A nanobody against a PRD domain-containing protein from Fusobacterium

A phenylalanine stood out at this site, an aromatic ring on a helix right beside an aspartate. It belonged to our target, a PRD domain-containing protein from Fusobacterium. All the structures and binding effects here were predicted, and nothing was measured.

The target sequence: MKELLKDVQTRLKMSDEEFDMYLPDAEHTTKILKEEKIEFLPDFKLVFYAHMISLAKRLKEDIALDCGDDCPEDEVEREAIEVSEKIIIPLAEKYKRDLNRMEIVLAAIQLQLAMEMQKEN

The starting nanobody: QVQLVESGGGLVQAGGSLRLSCVVSGSTSFVFSLGWYRQAPGKQRELVAAIYYFGIIKYVDSVKGRFTISKDNAKKTVYLQMNSLKPEDTADYFCNLRKGPSPDDQVWGQGTQVTVSS

A model of the two together, with the target as the first chain:
């Protein structure tokens, strides 16, 4: 985990001080993934945590994500949406922001891929 | 409706190079991934390389360091640069587009044959 989070920080080009502010959000994310028994392959894990830290930063800064027409809600199964909500709803509450549906869908797409890959093994 | 048209296959000597192209035409709302699969006679189709919308590029281990996938969004084209080709790379190569994370939601091209002679 420490090596992964260091790679995430490097990928996001964050200072130590900024990244440390989001470590609790990464720990929250890890807790939910463990409870839901979701494991990512290493490269996908790095990207997912980078996405989740970027999401926490957008919540803190009150930046709305806009995917335009490229965010396919219909392509994601309900199970993946539910896990995404378990992660993101508490983060939105922590940062006192409204729930952003696009954030739910984009995280859910990655969660669903992880679930599908686990079934293939 | 989305269509995928591959080109660039052919006969090449071991150690040689080929570049495959796949032109994506028609409309699609979301592209989860674009990639290349291959199928040798008597074998199942296997992933060769893929680009996911979130920026990961994956390769099957046997082609790492030899093959490079790339895309040109302006031309709606995905490429597979194949270097240091080996006889075991001989297969039909298929372009693939996925609309979501489920493997059931895919579009395939017609394929292009690559034959690597020893």
């Amino acid at each position: 985990m420490k090596e992964l989070l260091k790679d995430v920080q490097t990928r996001l080009k964050m200072s130590d001080e900024e990244f440390d502010m989001y470590l609790p959000d990464a720990e929250h994310t890890t807790k939910i993934l463990k409870e839901e028994k979701i494991e990512f392959l290493p490269d996908f894990k790095l990207v997912f945590y980078a996405h989740m830290i970027s999401l926490a930063k957008r919540l803190k800064e009150d930046i709305a994500l806009d995917c335009g027409d490229d965010c396919p809600e219909d392509e994601v199964e309900r199970e993946a949406i539910e896990v995404s909500e378990k992660i993101i709803i508490p983060l939105a509450e922590k940062y006192k922001r409204d729930l952003n549906r696009m954030e739910i869908v984009l995280a859910a797409i990655q969660l669903q891929l992880a679930m599908e890959m686990q079934k293939e093994n | 409706q989305v269509q995928l048209v591959e080109s660039g296959g052919g006969l090449v000597q071991a150690g040689g190079s080929l570049r495959l192209s796949c032109v994506v035409s028609g409309s699609t709302s979301f592209v989860f991934s674009l990639g290349w699969y291959r199928q040798a006679p008597g074998k199942q189709r296997e992933l060769v390389a893929a680009i996911y919308y979130f920026g990961i590029i994956k390769y099957v281990d046997s082609v790492k360091g030899r093959f490079t996938i790339s895309k040109d969004n302006a031309k709606k084209t995905v490429y597979l640069q194949m270097n240091s080709l080996k006889p075991e790379d001989t297969a039909d190569y298929f372009c693939n587009l996925r609309k979501g994370p489920s493997p059931d939601d895919q579009v395939w091209g017609q394929g292009t044959q690559v034959t690597v002679s020893s």

Residues were numbered sequentially along each chain, without an antibody scheme. That phenylalanine was the target's F44, and it shared a hydrophobic surface with V47, L106, I109 and L113. The nanobody reached it with F30 and F32 in CDR1, Y52, Y53, F54, I56 and K58 in CDR2, and P101 and D105 in CDR3. Each mutant was compared with the working design, the best one up to that point. Replacements were always in the nanobody, and the residues they touched were the target's.

We began with F32->E + Y52->R + P101->L. F32 had rested on I109 and L113, Y52 on F44 and L113, and P101 on I109, Q112 and L113. The mutant was far inferior by the score, with no reliable binding mode. Bringing charges onto a greasy surface was a plausible cause, although no replacement was isolated.

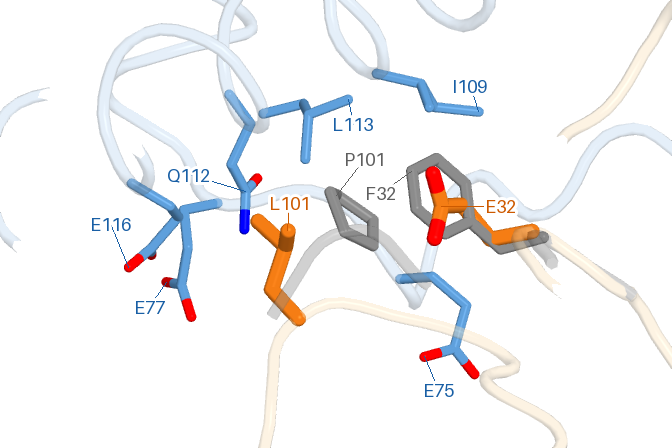
P101->L and F32->E overlaid on the earlier pose near the target's I109 and L113, with old side chains gray, new ones orange and target residues blue. The close-ups each come from a single predicted structure, whose polar contacts are dashed; the text follows the consensus of the predictions, so the two can differ.

Next came F30->R + I56->F + S102->H. F30 had lain against P72 and I109, I56 had met D43, F44 and V47, and S102 had grazed Q112. The set was predicted to be severely damaging, and the complex could not be modelled with confidence. Charge at 30 or extra bulk at 56 may have been responsible.

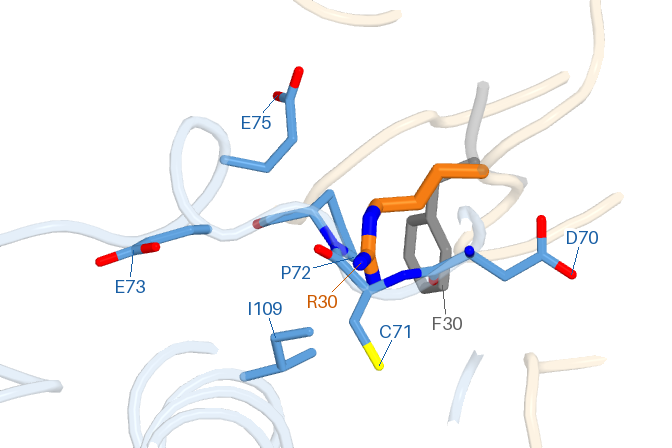
F30->R overlaid on the earlier pose, near the target's P72, E75 and I109.

F30->W + F32->Y + D105->S enlarged both CDR1 rings that touched I109 and removed an aspartate lying near the like charge of E75. This was expected to be a much weaker binder. No trustworthy pose emerged, so we could only guess that the larger rings fitted poorly.

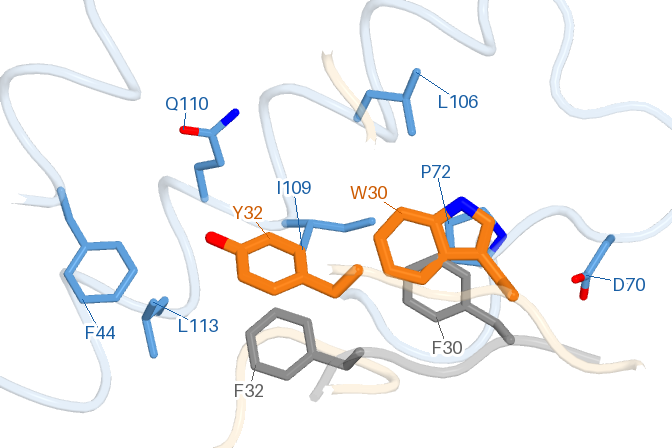
F30->W and F32->Y with the target's P72, I109 and L113.

In F30->L + Y52->V + F54->G, the ring on P72 and I109 changed, as did the one on F44 and L113, and F54, which had spanned F44, V47, Q110 and L113. Binding was predicted to weaken greatly, and the placement became uncertain. Probably too much hydrophobic surface disappeared at once.

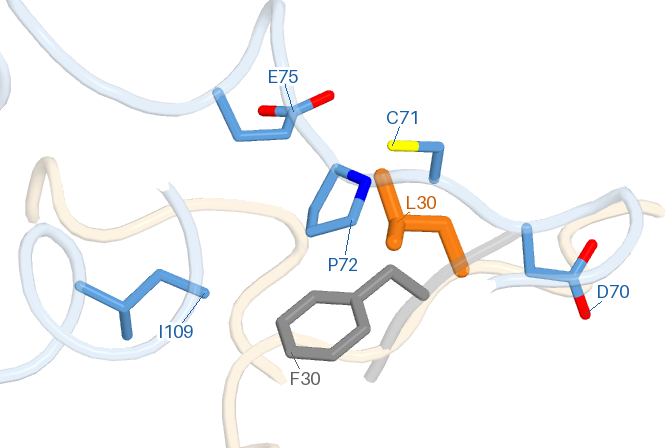
F30->L with the target's P72 and I109.

Then came F32->L + P101->F + D105->R, at two residues contacting I109 and L113 and at the aspartate facing E75. The combination was expected to enhance affinity, and it became the working design. L32 only brushed I109, F101 kept the proline's partners, and R105 formed a salt bridge with E75.

Elsewhere, K58 traded its salt bridge with D43 for one with E120, R98 paired with E116, Y52 exchanged F44 for M117, and I56 left D43. Turning repulsion into attraction at 105 was an appealing explanation, but the credit belonged to the whole set.

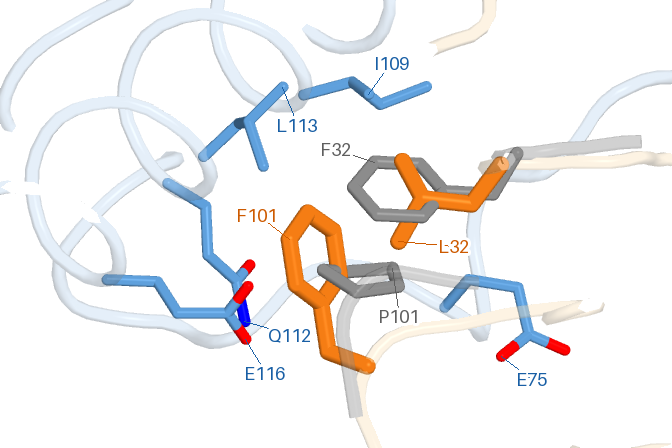
P101->F and F32->L, with the old binder overlaid on the new pose, near the target's I109, Q112 and L113.

K58->R changed only the lysine now paired with E120. It was superior by the score and was carried forward. R58 kept the salt bridge and also lay against L41 and M117, while Y52 regained F44. Arginine's broad, flat end probably let it cover nonpolar surface while still reaching the acid.

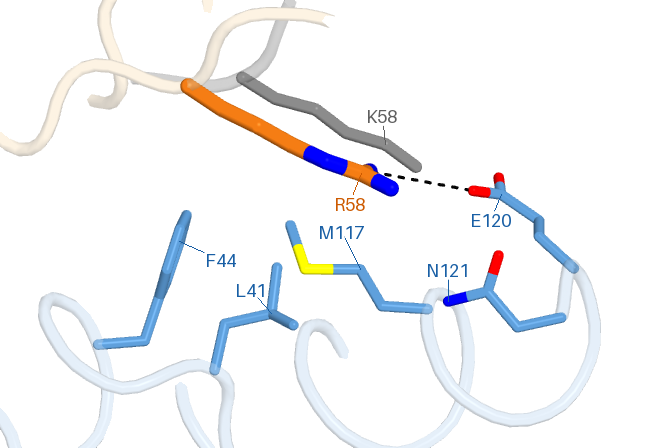
K58->R with the target's L41, M117 and E120.

T28->V + I56->V combined a residue with no persistent target contact and the isoleucine on F44 and V47. The pair was predicted to be advantageous, so both stayed. V28 remained clear of the target, while V56 held the old partners and recovered D43. The shorter branched side chain may have sat more snugly, though its effect was not separated.

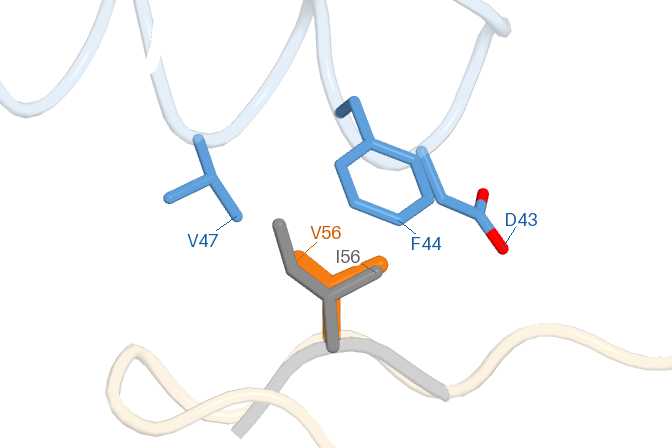
I56->V with the target's D43, F44 and V47.

We then saw L32->A + I57->V + G100->Y. By now L32 leaned on L113, while I57 skimmed D43 and G100 skimmed E75. A steep drop in affinity was expected, and the model found no dependable arrangement. Trimming the leucine may have left a gap, or the CDR3 loop may have needed glycine's flexibility.

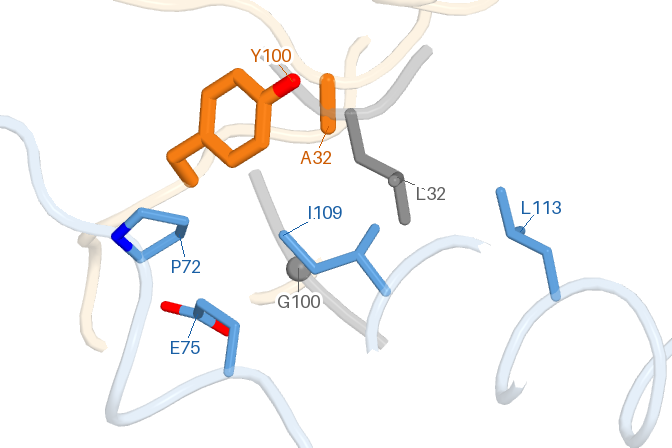
G100->Y and L32->A overlaid on the earlier pose, near the target's E75, I109 and L113.

F101->A removed the ring that covered I109, Q112 and L113. By the score, this mutant was markedly inferior. A101 lost those partners and touched only E116. Since nothing else had been replaced, this was good evidence that the position had to fill space against that helix, which a methyl group could hardly do.

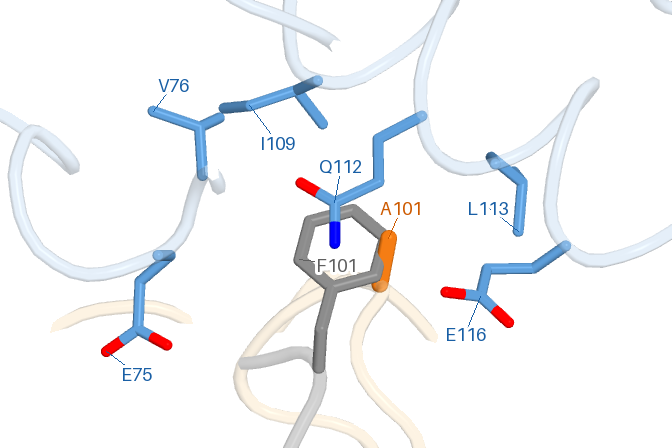
F101->A with the target's I109, Q112, L113 and E116.

F54->Q put an amide in place of the ring spanning F44, V47, Q110 and L113. It was predicted to strengthen binding and entered the working design. Q54 retained only V47, while R105 picked up a salt bridge with E73. The local contacts did not explain the gain; perhaps a slimmer residue let the nanobody settle better.

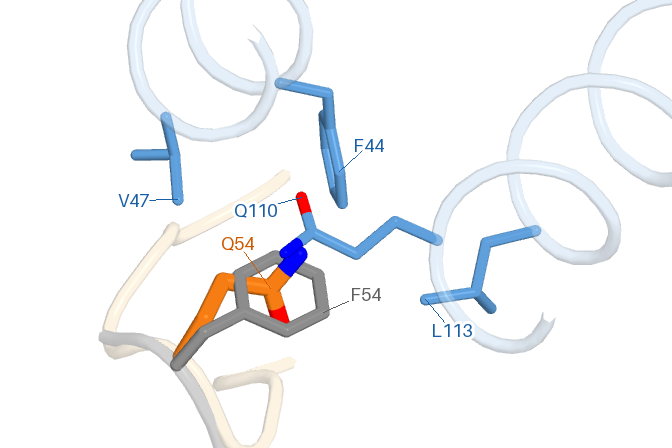
F54->Q with the target's F44, V47, Q110 and L113.

Q54->L + G55->D + I57->P altered that glutamine on V47, a glycine with no lasting contact, and the isoleucine at the edge of D43. The result was expected to be a stronger binder, and all were kept. L54 touched V47 and Q110, D55 stayed off the target, and P57 lightly met D43 and F44.

F30 regained I109, Y53 reached Q110, and R105 let go of E73. Leucine plausibly suited the nonpolar V47, and proline may have stiffened the loop, but their shares were unknown.

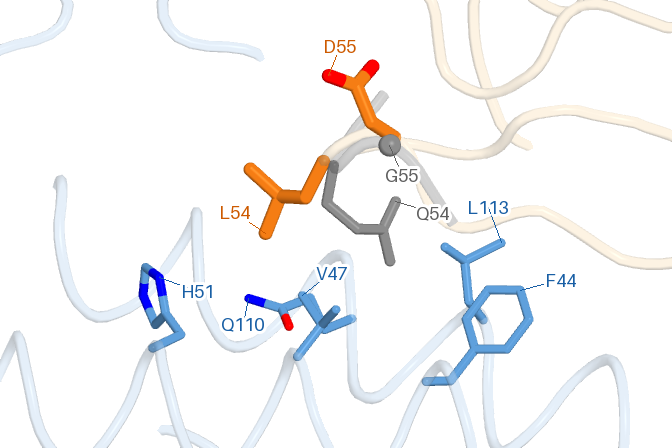
Q54->L and G55->D with the target's V47, H51 and Q110.

V56->P replaced the valine seated on D43, F44 and V47. The change was predicted to be highly damaging, leaving no credible pose. Proline restricts the backbone and lacks an amide hydrogen, so here, directly before P57, it may have distorted CDR2.

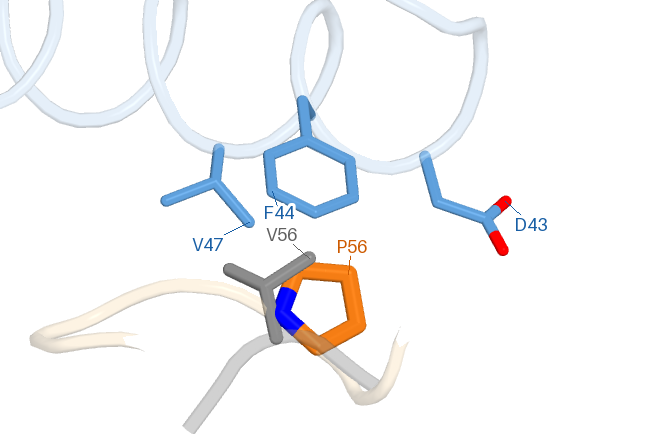
V56->P with the target's D43, F44 and V47.

L32->I + L54->M + F101->L exchanged hydrophobic residues at the contacts with L113, with V47 and Q110, and with I109, Q112 and L113, respectively. This was expected to reduce affinity sharply. I32 held L113, M54 lost Q110, and L101 kept the ring's partners and added V76. Such modest contact changes did not account for so large a loss.

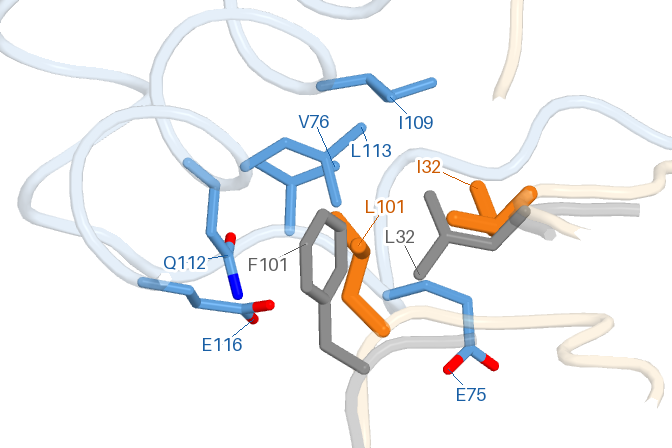
F101->L and L32->I with the target's V76, I109, Q112 and L113.

Y53->F + F101->L + R105->N involved the tyrosine on I109 and Q110, the ring at 101 again, and the arginine paired with E75. The mutant came out far inferior by the score. F53 added L106, but L101 lost I109, and N105 made only glancing contact with E75. The missing salt bridge and thinner cover over I109 could both have contributed.

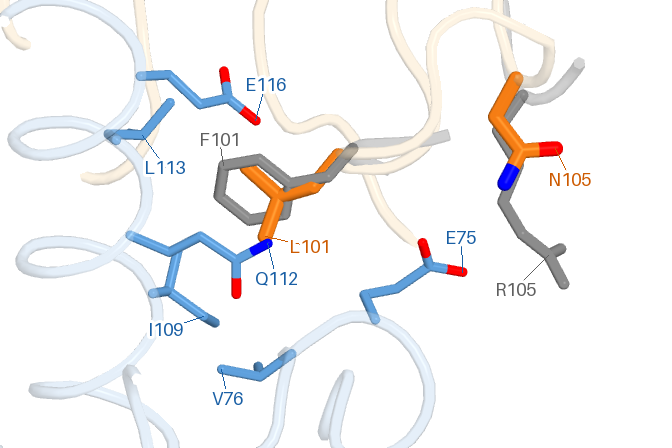
F101->L and R105->N with the target's E75, I109 and L113.

Y52->M changed just the tyrosine that lay across F44, L113 and M117. It was predicted to weaken binding. M52 kept only F44, and R58 slipped off L41. A flexible chain apparently could not span this patch as the tyrosine had.

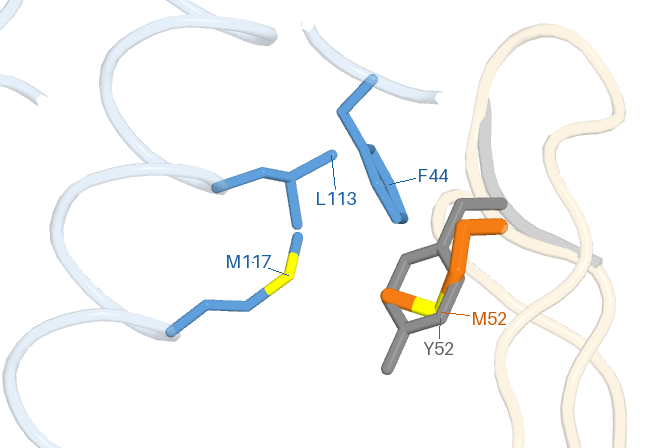
Y52->M with the target's F44, L113 and M117.

Y52->A + L54->M + R58->K changed that same tyrosine, the leucine on V47 and Q110, and the arginine touching L41, F44, M117 and E120. A much weaker binder was expected. A52 reached only F44, K58 kept faint contacts without the salt bridge, and F101 left I109, although M54 preserved the leucine's partners. The losses at 52 and 58 agreed with the single replacements at those positions.

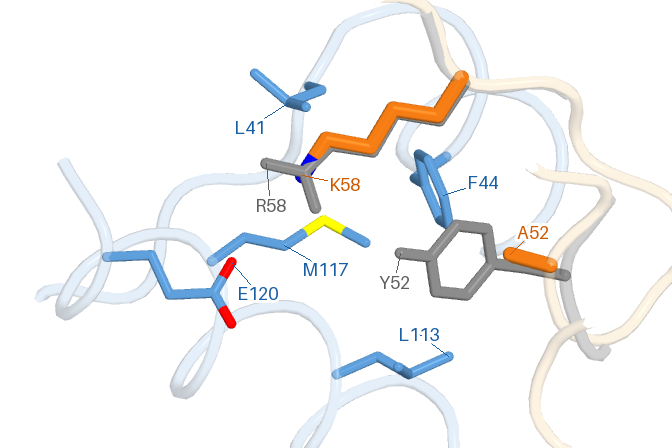
R58->K and Y52->A with the target's L41, F44, M117 and E120.

With Y52->D + R105->K, the tyrosine over F44, L113 and M117 became an acid, and the arginine at E75 became another base. The predicted damage was severe. K105 maintained the salt bridge, but D52 touched only L113, making a charge on that nonpolar patch the likelier culprit.

The interface also shifted. S29 made a hydrogen bond to D70, Y53 made one to the L106 backbone, and F30 met C67, while contacts from Y53 to Q110, V56 to D43 and R58 to L41 disappeared.

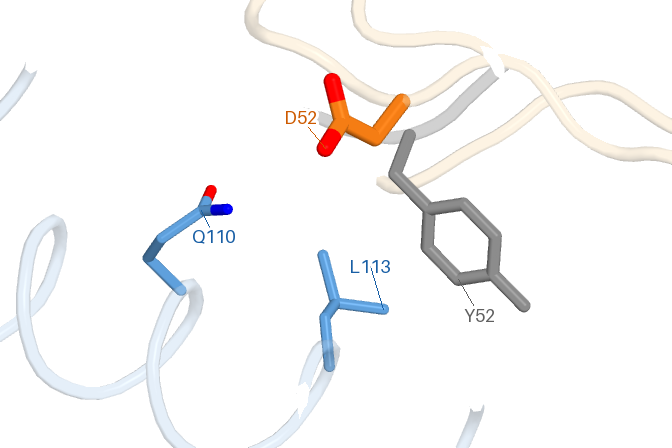
Y52->D, with the old binder overlaid on the new pose, near the target's Q110 and L113.

Y52->W + R105->I put a larger ring in place of the tyrosine on F44, L113 and M117, and a hydrocarbon in place of E75's partner. Affinity was expected to fall steeply. W52 kept the tyrosine's contacts, but I105 lay against D74 instead of E75, and R98 lost its salt bridge with E116, which F101 now touched. The broken charge pairs were a likely cause, though tryptophan was not cleared.

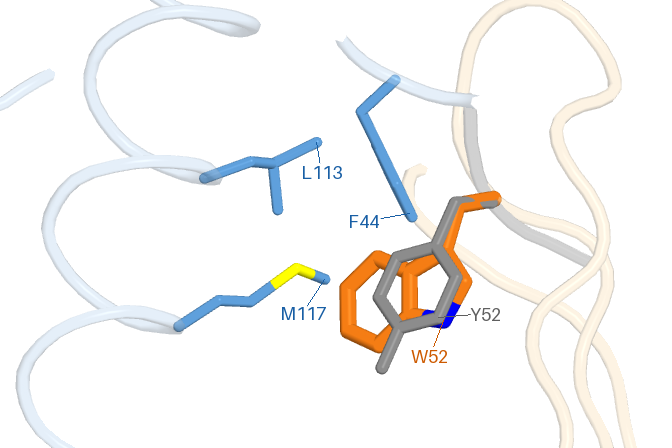
Y52->W with the target's F44, L113 and M117.

The best design overall was therefore the one reached with Q54->L + G55->D + I57->P. It was far superior to the start by the score, and its interface was confidently modelled. In all, it carried T28->V + F32->L + F54->L + G55->D + I56->V + I57->P + K58->R + P101->F + D105->R.

Its sequence: QVQLVESGGGLVQAGGSLRLSCVVSGSVSFVLSLGWYRQAPGKQRELVAAIYYLDVPRYVDSVKGRFTISKDNAKKTVYLQMNSLKPEDTADYFCNLRKGFSPDRQVWGQGTQVTVSS

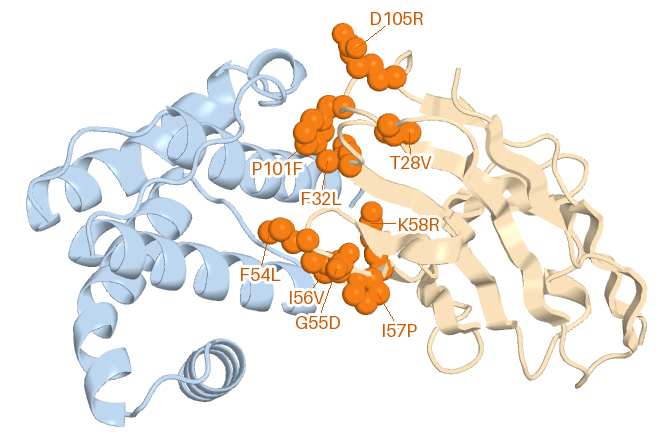
The whole final complex, with the target pale blue, the nanobody pale orange and side chains that differ from the start as orange spheres.

So what did this target want? The predictions favored a hydrophobic center with positive charges around it. Aromatic rings served at the nanobody's Y52, across the target's F44, L113 and M117, and at F101, across I109, Q112 and L113. F30 and Y53 completed the cover over I109, though neither was tested alone. Moderate aliphatic residues served at L32 on L113 and at L54 and V56 around V47, and position 54 needed no ring. At the rim, the nanobody's R58, R98 and R105 paired with the target's E120, E116 and E75, with arginine favored over lysine at 58.

The clearest things to avoid were alanine at 101, proline at 56 and methionine at 52. With less certainty, because the replacements came in groups, the predictions also argued against charges in the hydrophobic center, leucine at 101, and giving up the positive charge facing E75.